# Residue replacements in a nanobody designed against YgiN

The target is the bacterial quinol monooxygenase YgiN.

Target sequence: MIIVSGHLRVHPHDRDRFLELSRPAVSAARTTAGSHDFAVSADPVDDDRVNIYERWADRDTLEAFRGDGPSDDIAALIANAEIQEFTTVPSDARG

Starting nanobody, numbered sequentially along the chain: QVKLEESGGGSVQAGGSLRLSCAASGHIDGYYLMGWFRQVPGKEREGVARIRVGKDTTWYADSVRDRFTISQDNAKNTVYLQMNSLKLEDTAIYYCTLTDFRRSSNRYIDFVWGQGTQVTVSS

All structures and binding outcomes here come from computed models of the complex, not from measurements.

## 1. Y31L/W59Y/R102K/N106Q

The Y31L/W59Y/R102K/N106Q variant shows essentially unchanged predicted binding, and the starting design is retained. In CDR1, leucine lacks the hydroxyl of Y31 and loses its hydrogen bonds to target P70, S71 and D72, resting against D68 instead. In CDR2, Y59 keeps the contact with target A76 and adds L77. In CDR3, K102 stays peripheral and Q106 preserves a backbone hydrogen bond with target E85. Losses and gains may cancel.

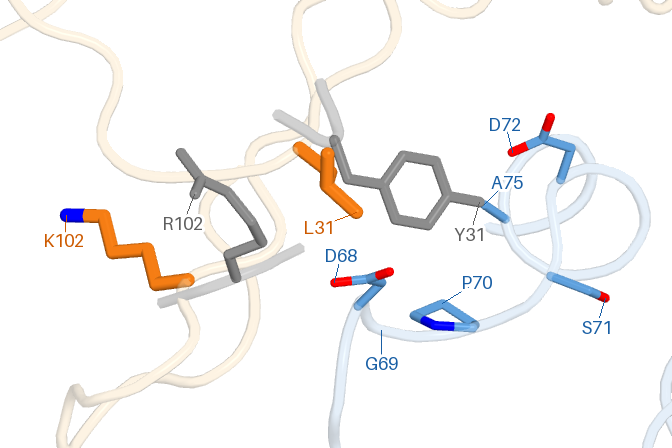
Y31L and R102K with target D68 to D72 and A75, showing old side chains in gray, new ones in orange and target residues in blue. These views use one predicted model apiece and draw its polar contacts as dashes; the description keeps to bonds found in a majority of the models.

## 2. Y31W/T57R

The modelled grip of the Y31W/T57R variant on the target tightens, and both replacements are carried forward. Where T57 in CDR2 only touches target D72, arginine forms salt bridges with both D72 and D73. W31 trades the tyrosine's hydrogen bonds for one to the target D68 backbone and lies against D68, P70 and A75. Binder R103 also gains a salt bridge with D68. Better charge pairing with this acidic surface is a likely contributor, although neither replacement is tested alone.

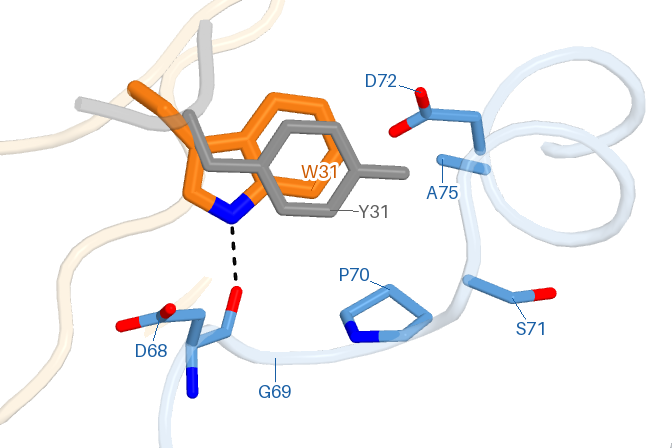
Y31W with target D68 to D72 and A75.

## 3. R107Y

The R107Y variant's affinity is estimated to be far lower than that of the best design so far. R107 in CDR3 only grazes target I83 and Q84, yet with tyrosine there the nanobody cannot be placed reliably on the target. These marginal contacts do not explain so large a loss.

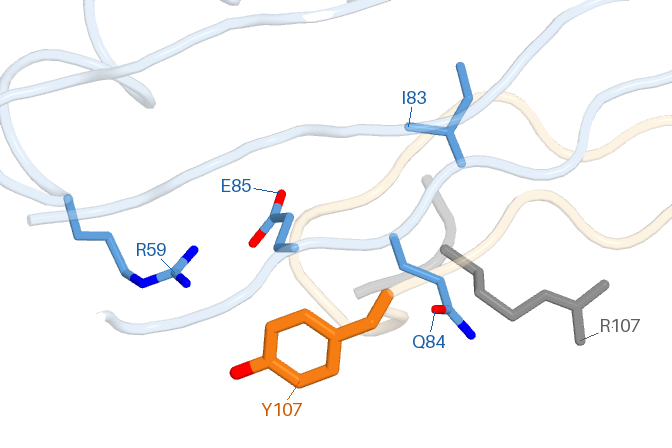
R107Y with target R59, I83, Q84 and E85.

## 4. R57K/F101L/N106M/Y108G

The predicted interface after R57K/F101L/N106M/Y108G is much less stable, and no dependable binding geometry emerges. Beforehand, binder R57 pairs with target D72 and D73, while in CDR3 F101 covers target P70 and A75, N106 bonds to the target E85 backbone, and Y108 lies against target R66 and I83. Lysine conserves the charge, so removing two aromatic rings and adding a flexible glycine may matter more, but the effects cannot be separated.

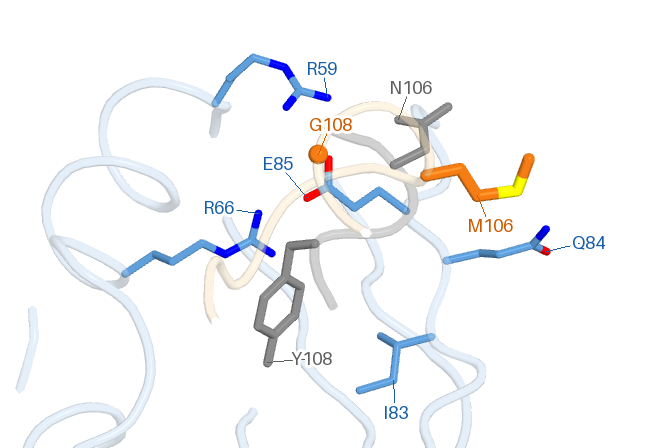
N106M and Y108G with target R59, R66 and I83 to E85, the variant superimposed on the earlier design's pose.

## 5. W59R

W59R makes predicted binding much weaker and leaves the nanobody's placement uncertain. The CDR2 tryptophan rests on target D72 and A76 and hydrogen-bonds to D73. Arginine might seem suited to these aspartates, but the result suggests that another positive charge beside binder R50, R52 and R57 cannot substitute for a broad aromatic face.

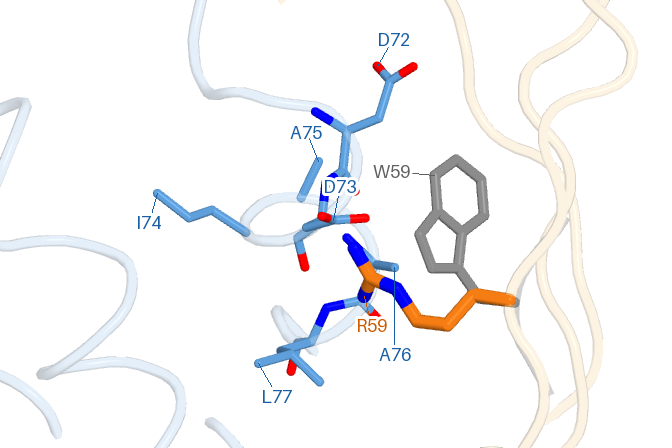
W59R with target D72 to L77, the variant superimposed on the earlier design's pose.

## 6. R57N/F101A/S104A/R107V

The R57N/F101A/S104A/R107V variant shows greatly reduced binding in the prediction, with no well-defined complex. Neutral asparagine cannot reproduce the salt bridges from R57 to target D72 and D73, and alanine offers little of the surface that F101 presents to target P70 and A75. Binder S104 and R107 lie at the fringe of the interface. Lost charge pairing and packing are plausible causes, though variant 3 cautions against dismissing position 107.

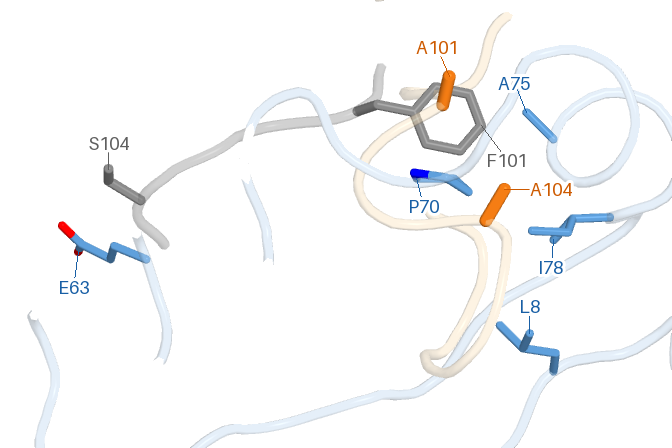
F101A and S104A with target L8, E63, P70, A75 and I78, the variant superimposed on the earlier design's pose.

## 7. T99L

The grip of the T99L variant is predicted to tighten, and L99 is carried forward with W31 and R57. T99 in CDR3 makes no consistent contact, whereas the longer, nonpolar leucine reaches target A75 and I78. Elsewhere, binder L33 gains contact with target A76, and framework W113 hydrogen-bonds to target N80. This single replacement probably works by filling unused space over a hydrophobic patch.

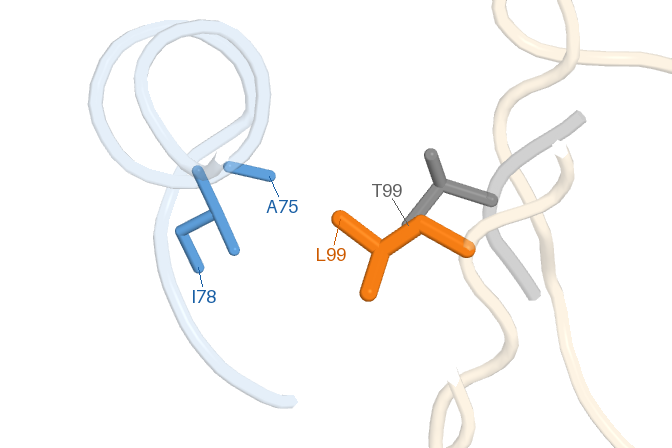
T99L with target A75 and I78.

## 8. L99F

The L99F variant's affinity is estimated to be far below that of the best design so far. Phenylalanine keeps target I78 but loses A75, and the nanobody shifts. Binder R52 and F101 find new contacts on the target loop around D68, while binder W31, L33 and R50 lose contacts at target A75 and A76. The rigid ring appears too bulky for the space that leucine fills.

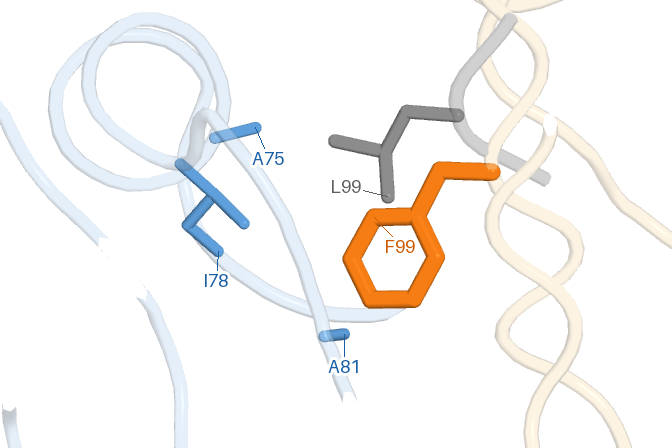
L99F with target A75, I78 and A81.

## 9. Y108E

The modelled interface after Y108E is much less stable. The CDR3 tyrosine lies against target V4, R66 and I83, whereas glutamate merely brushes I83 and Q84 and forms no salt bridge with R66. Binder L33, W59 and L99 also lose packing contacts, despite gains that include a salt bridge from binder K55 to target D68. Position 108 seems to need packing surface more than an opposing charge.

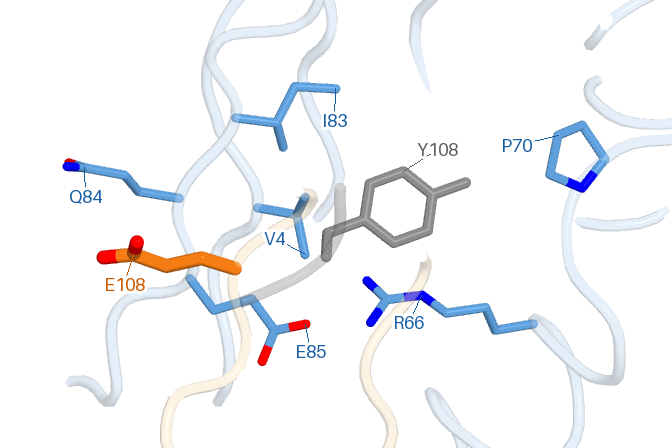
Y108E with target V4, R66, P70 and I83 to E85.

## 10. L99D

L99D makes computed binding much weaker, and the model settles on no reliable arrangement. In the leucine's place, aspartate would face nonpolar target A75 and I78. Stripping water from a carboxylate without supplying a polar partner is costly, which probably accounts for the loss.

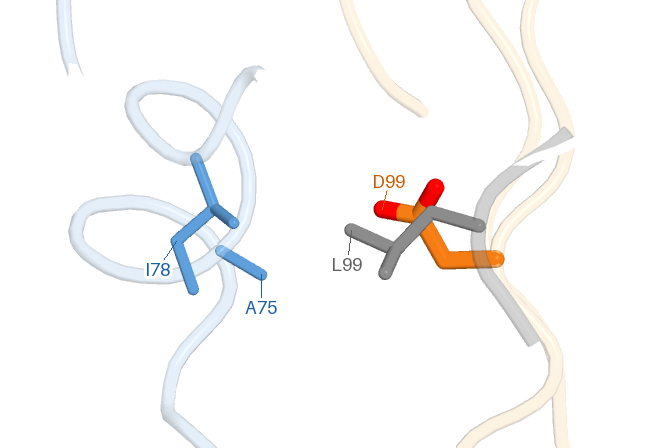
L99D with target A75 and I78.

## 11. R50Y/W59R

The R50Y/W59R variant shows sharply reduced predicted binding. In CDR2, R50 hydrogen-bonds to the target backbone at A76 and I78, and tyrosine keeps only the A76 bond. The binder's new R59 forms a salt bridge with target D73 but sits near the like charge of target R17, and binder R57 loses its own bridge to D73. Repulsion and competition for one aspartate may both contribute, in keeping with the result for W59R alone.

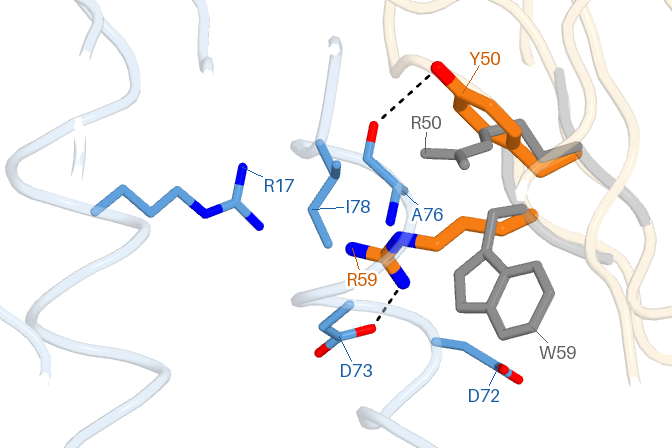
W59R and R50Y with target R17, D72, D73, A76 and I78, the old binder superimposed on the new pose.

## 12. S105H/F111T

The predicted grip of the S105H/F111T variant loosens. F111 in CDR3 spans target I78, A79, N80 and A81, but the small, polar threonine reaches only N80. H105 loses the backbone hydrogen bond that serine makes to target R59, and binder W31 and L99 both lose target A75. Reduced coverage of the target strand is a reasonable explanation, though either replacement could be responsible.

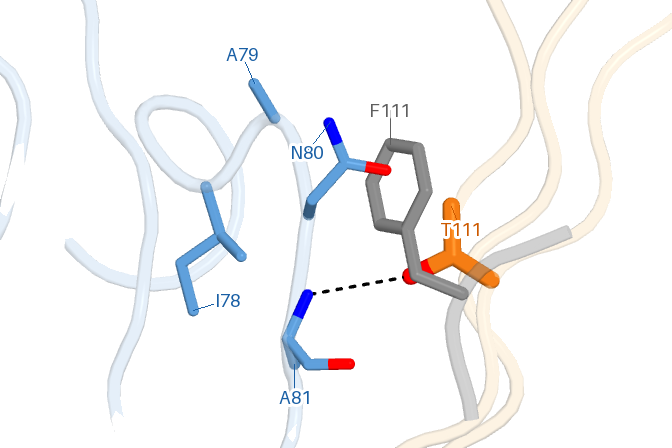
F111T with target I78 to A81.

## 13. L99T/R107N

The L99T/R107N variant's estimated affinity is far lower than that of the best design so far. Restoring threonine removes the packing against target A75 and I78, along with the contacts that binder L33 and W113 gain in variant 7. N107 gives up only a glancing contact with target E85. The reversal at position 99 is therefore the likelier cause.

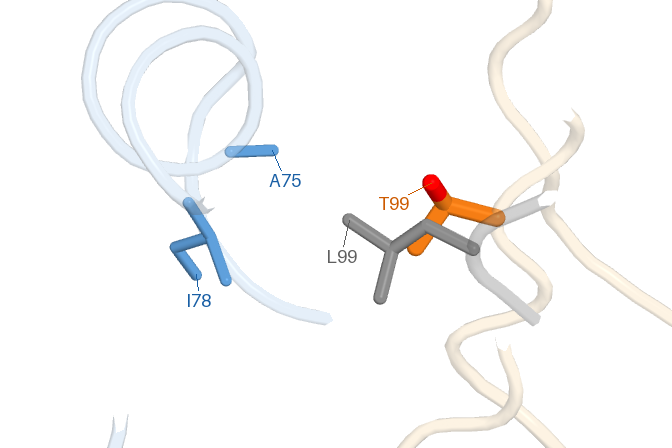
L99T with target A75 and I78.

## 14. W59N/Y108S

The interface after W59N/Y108S is expected to be less stable. Binder N59 still touches target A76 but loses the tryptophan's contacts with D72 and D73. Binder S108 only skims target I83 and Q84, giving up the packing against V4, R66 and I83. The salt bridge from binder R57 to target D73 also disappears. Small polar side chains apparently cover too little of the target at one or both positions.

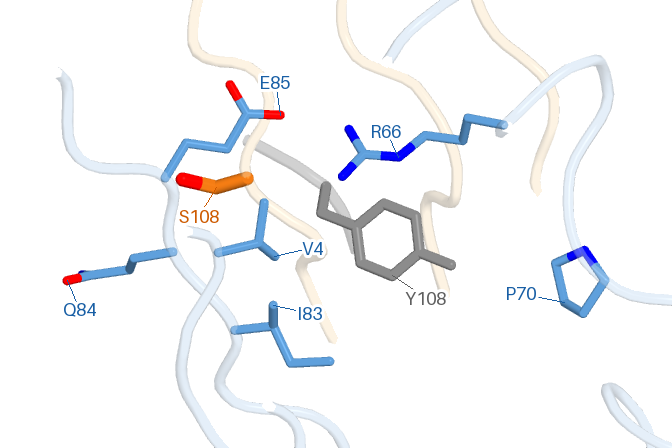
Y108S with target V4, R66, P70 and I83 to E85.

## 15. W59D/L99W

W59D/L99W makes predicted binding far weaker, and no trustworthy pose is obtained. Judging from the earlier contacts, aspartate at binder position 59 would exchange aromatic packing for a negative charge beside target D72 and D73. Tryptophan at position 99 would crowd target A75 and I78, where phenylalanine already seems too large. Either change might suffice.

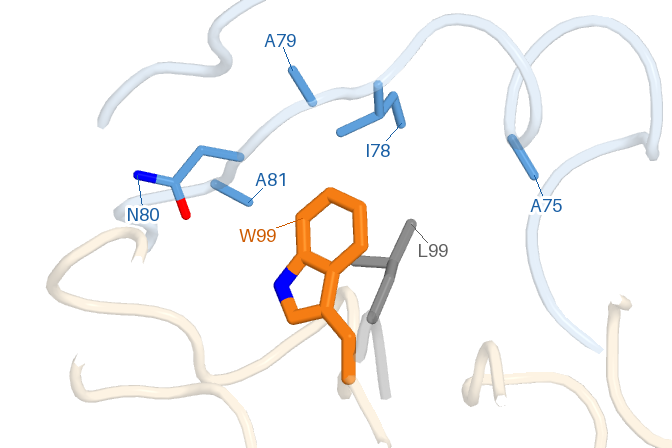
L99W with target A75 and I78 to A81.

## 16. R50I/R52K/R102S/F111M

The R50I/R52K/R102S/F111M variant shows greatly reduced computed binding. I50 cannot make the arginine's hydrogen bonds to the target backbone at A76 and I78, and S102 loses one to target G67. K52 retains the salt bridge with target D72, and M111 keeps much of the contact along target I78 to A81. The nanobody nevertheless shifts, bringing its E44 against target H11 and breaking the bridge from its R57 to target D73. Lost backbone anchoring may underlie the movement.

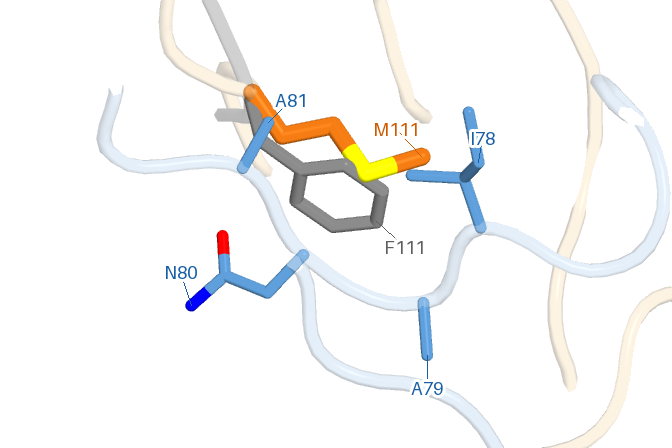
F111M with target I78 to A81.

## 17. R102K/F111V

The grip of the R102K/F111V variant loosens in the model. Lysine keeps the charge of binder R102 but not its hydrogen bond to the target G67 backbone. V111 contacts target N80 and A81 but falls short of I78 and A79, and binder W31, L33 and L99 lose contacts at target A75 and A76. As in variant 12, a smaller residue at position 111 may unsettle neighbouring packing, but again it is not tested alone.

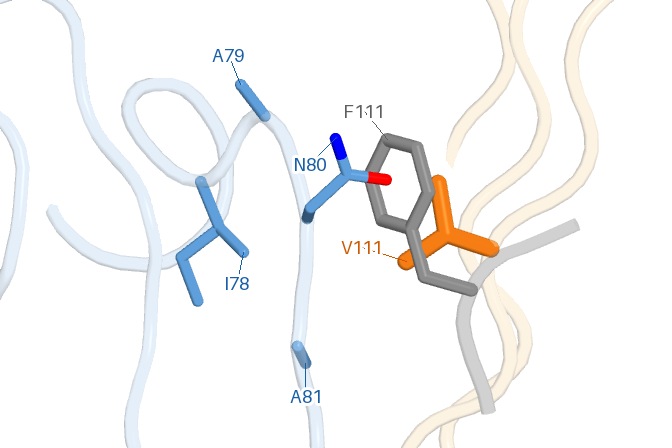
F111V with target I78 to A81.

## 18. W31Y/D100L/S104R/N106D

The W31Y/D100L/S104R/N106D variant's affinity is estimated to be far higher than that of the best design so far, and all four replacements are carried forward. Y31 gives up the tryptophan's bond to the target D68 backbone, hydrogen-bonds to D72 and lies against P70, D72 and A75. In CDR3, R104 newly reaches target E63, though without a salt bridge. L100, like the aspartate before it, has no consistent contact, and D106 stays marginal near target R59 and E85.

Binder F101 and Y108 meanwhile lose target A75 and I83, respectively, so the contacts explain the gain only in part. A more favourable charge distribution or shape in CDR3 may contribute, and no single replacement can be credited.

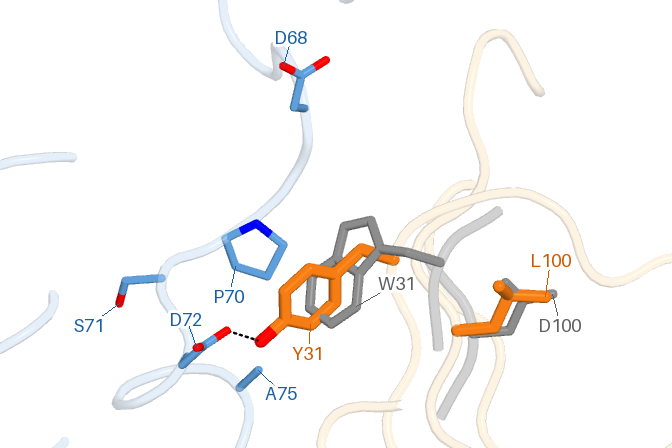
W31Y and D100L with target D68, P70, S71, D72 and A75.

## 19. R107N

The predicted interface after R107N is about as stable as before, and the replacement is not adopted. Neither arginine nor asparagine at this CDR3 position consistently touches the target, so the charge appears dispensable in this background. This supports the inference that L99T drives the loss in variant 13.

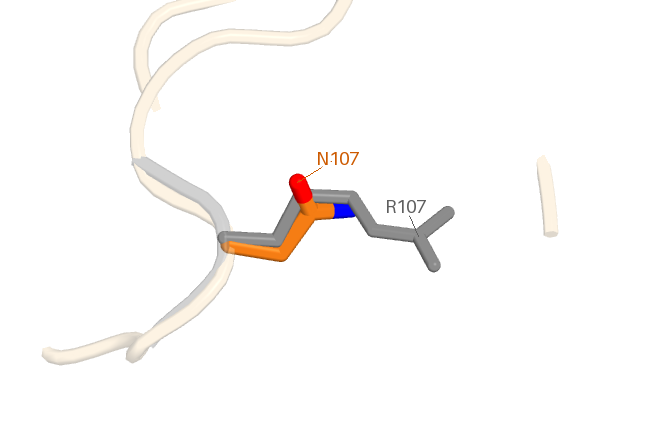
R107N, with no target residue near enough to be drawn.

## Final design and interface preferences

The best design overall is variant 18, whose complex is modelled with confidence and whose predicted binding is far better than that of the starting nanobody. It carries T57R/T99L/D100L/S104R/N106D, with position 31 restored to tyrosine.

Final sequence: QVKLEESGGGSVQAGGSLRLSCAASGHIDGYYLMGWFRQVPGKEREGVARIRVGKDRTWYADSVRDRFTISQDNAKNTVYLQMNSLKLEDTAIYYCTLLLFRRRSDRYIDFVWGQGTQVTVSS

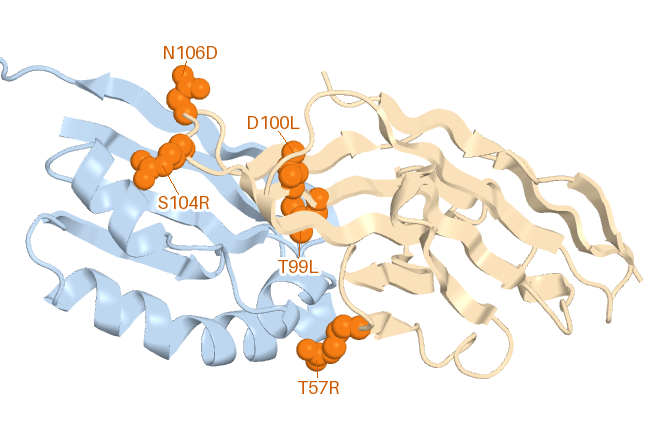
The whole final complex, with the target in pale blue, the binder in pale orange and side chains that differ from the start as orange spheres.

The predictions favor a binder that meets the target's acidic D72 and D73 with positive side chains. Binder R52, K55 and R57 all pair with D72, and R57 also reaches D73. Binder Y31 adds a hydrogen bond and packing here, although its position accepts other large side chains. Arginine is favored at binder position 50, where it bonds to the target backbone at A76 and I78.

The adjoining surface calls for nonpolar side chains of matching size. The clearest case is leucine at binder position 99, against target A75 and I78, with binder L33 and framework F37 covering target A75, A76 and A79. Aromatic rings are favored at binder position 59 over target A76 and at position 108 against target R66. Binder F101 on target P70, F111 along target I78 to A81, and R104 beside target E63 also appear useful, though their evidence comes only from combined replacements.

The predictions disfavor aromatic, acidic or small polar residues at binder position 99, arginine at 59, glutamate at 108 and, for reasons the contacts leave open, tyrosine at 107. Combinations that remove R50 or shrink the interface's aromatic residues at 59, 101, 108 or 111 to nonaromatic ones also fare poorly. Charge appears most useful where it adds to the packing already present, and is best avoided where it would replace that packing.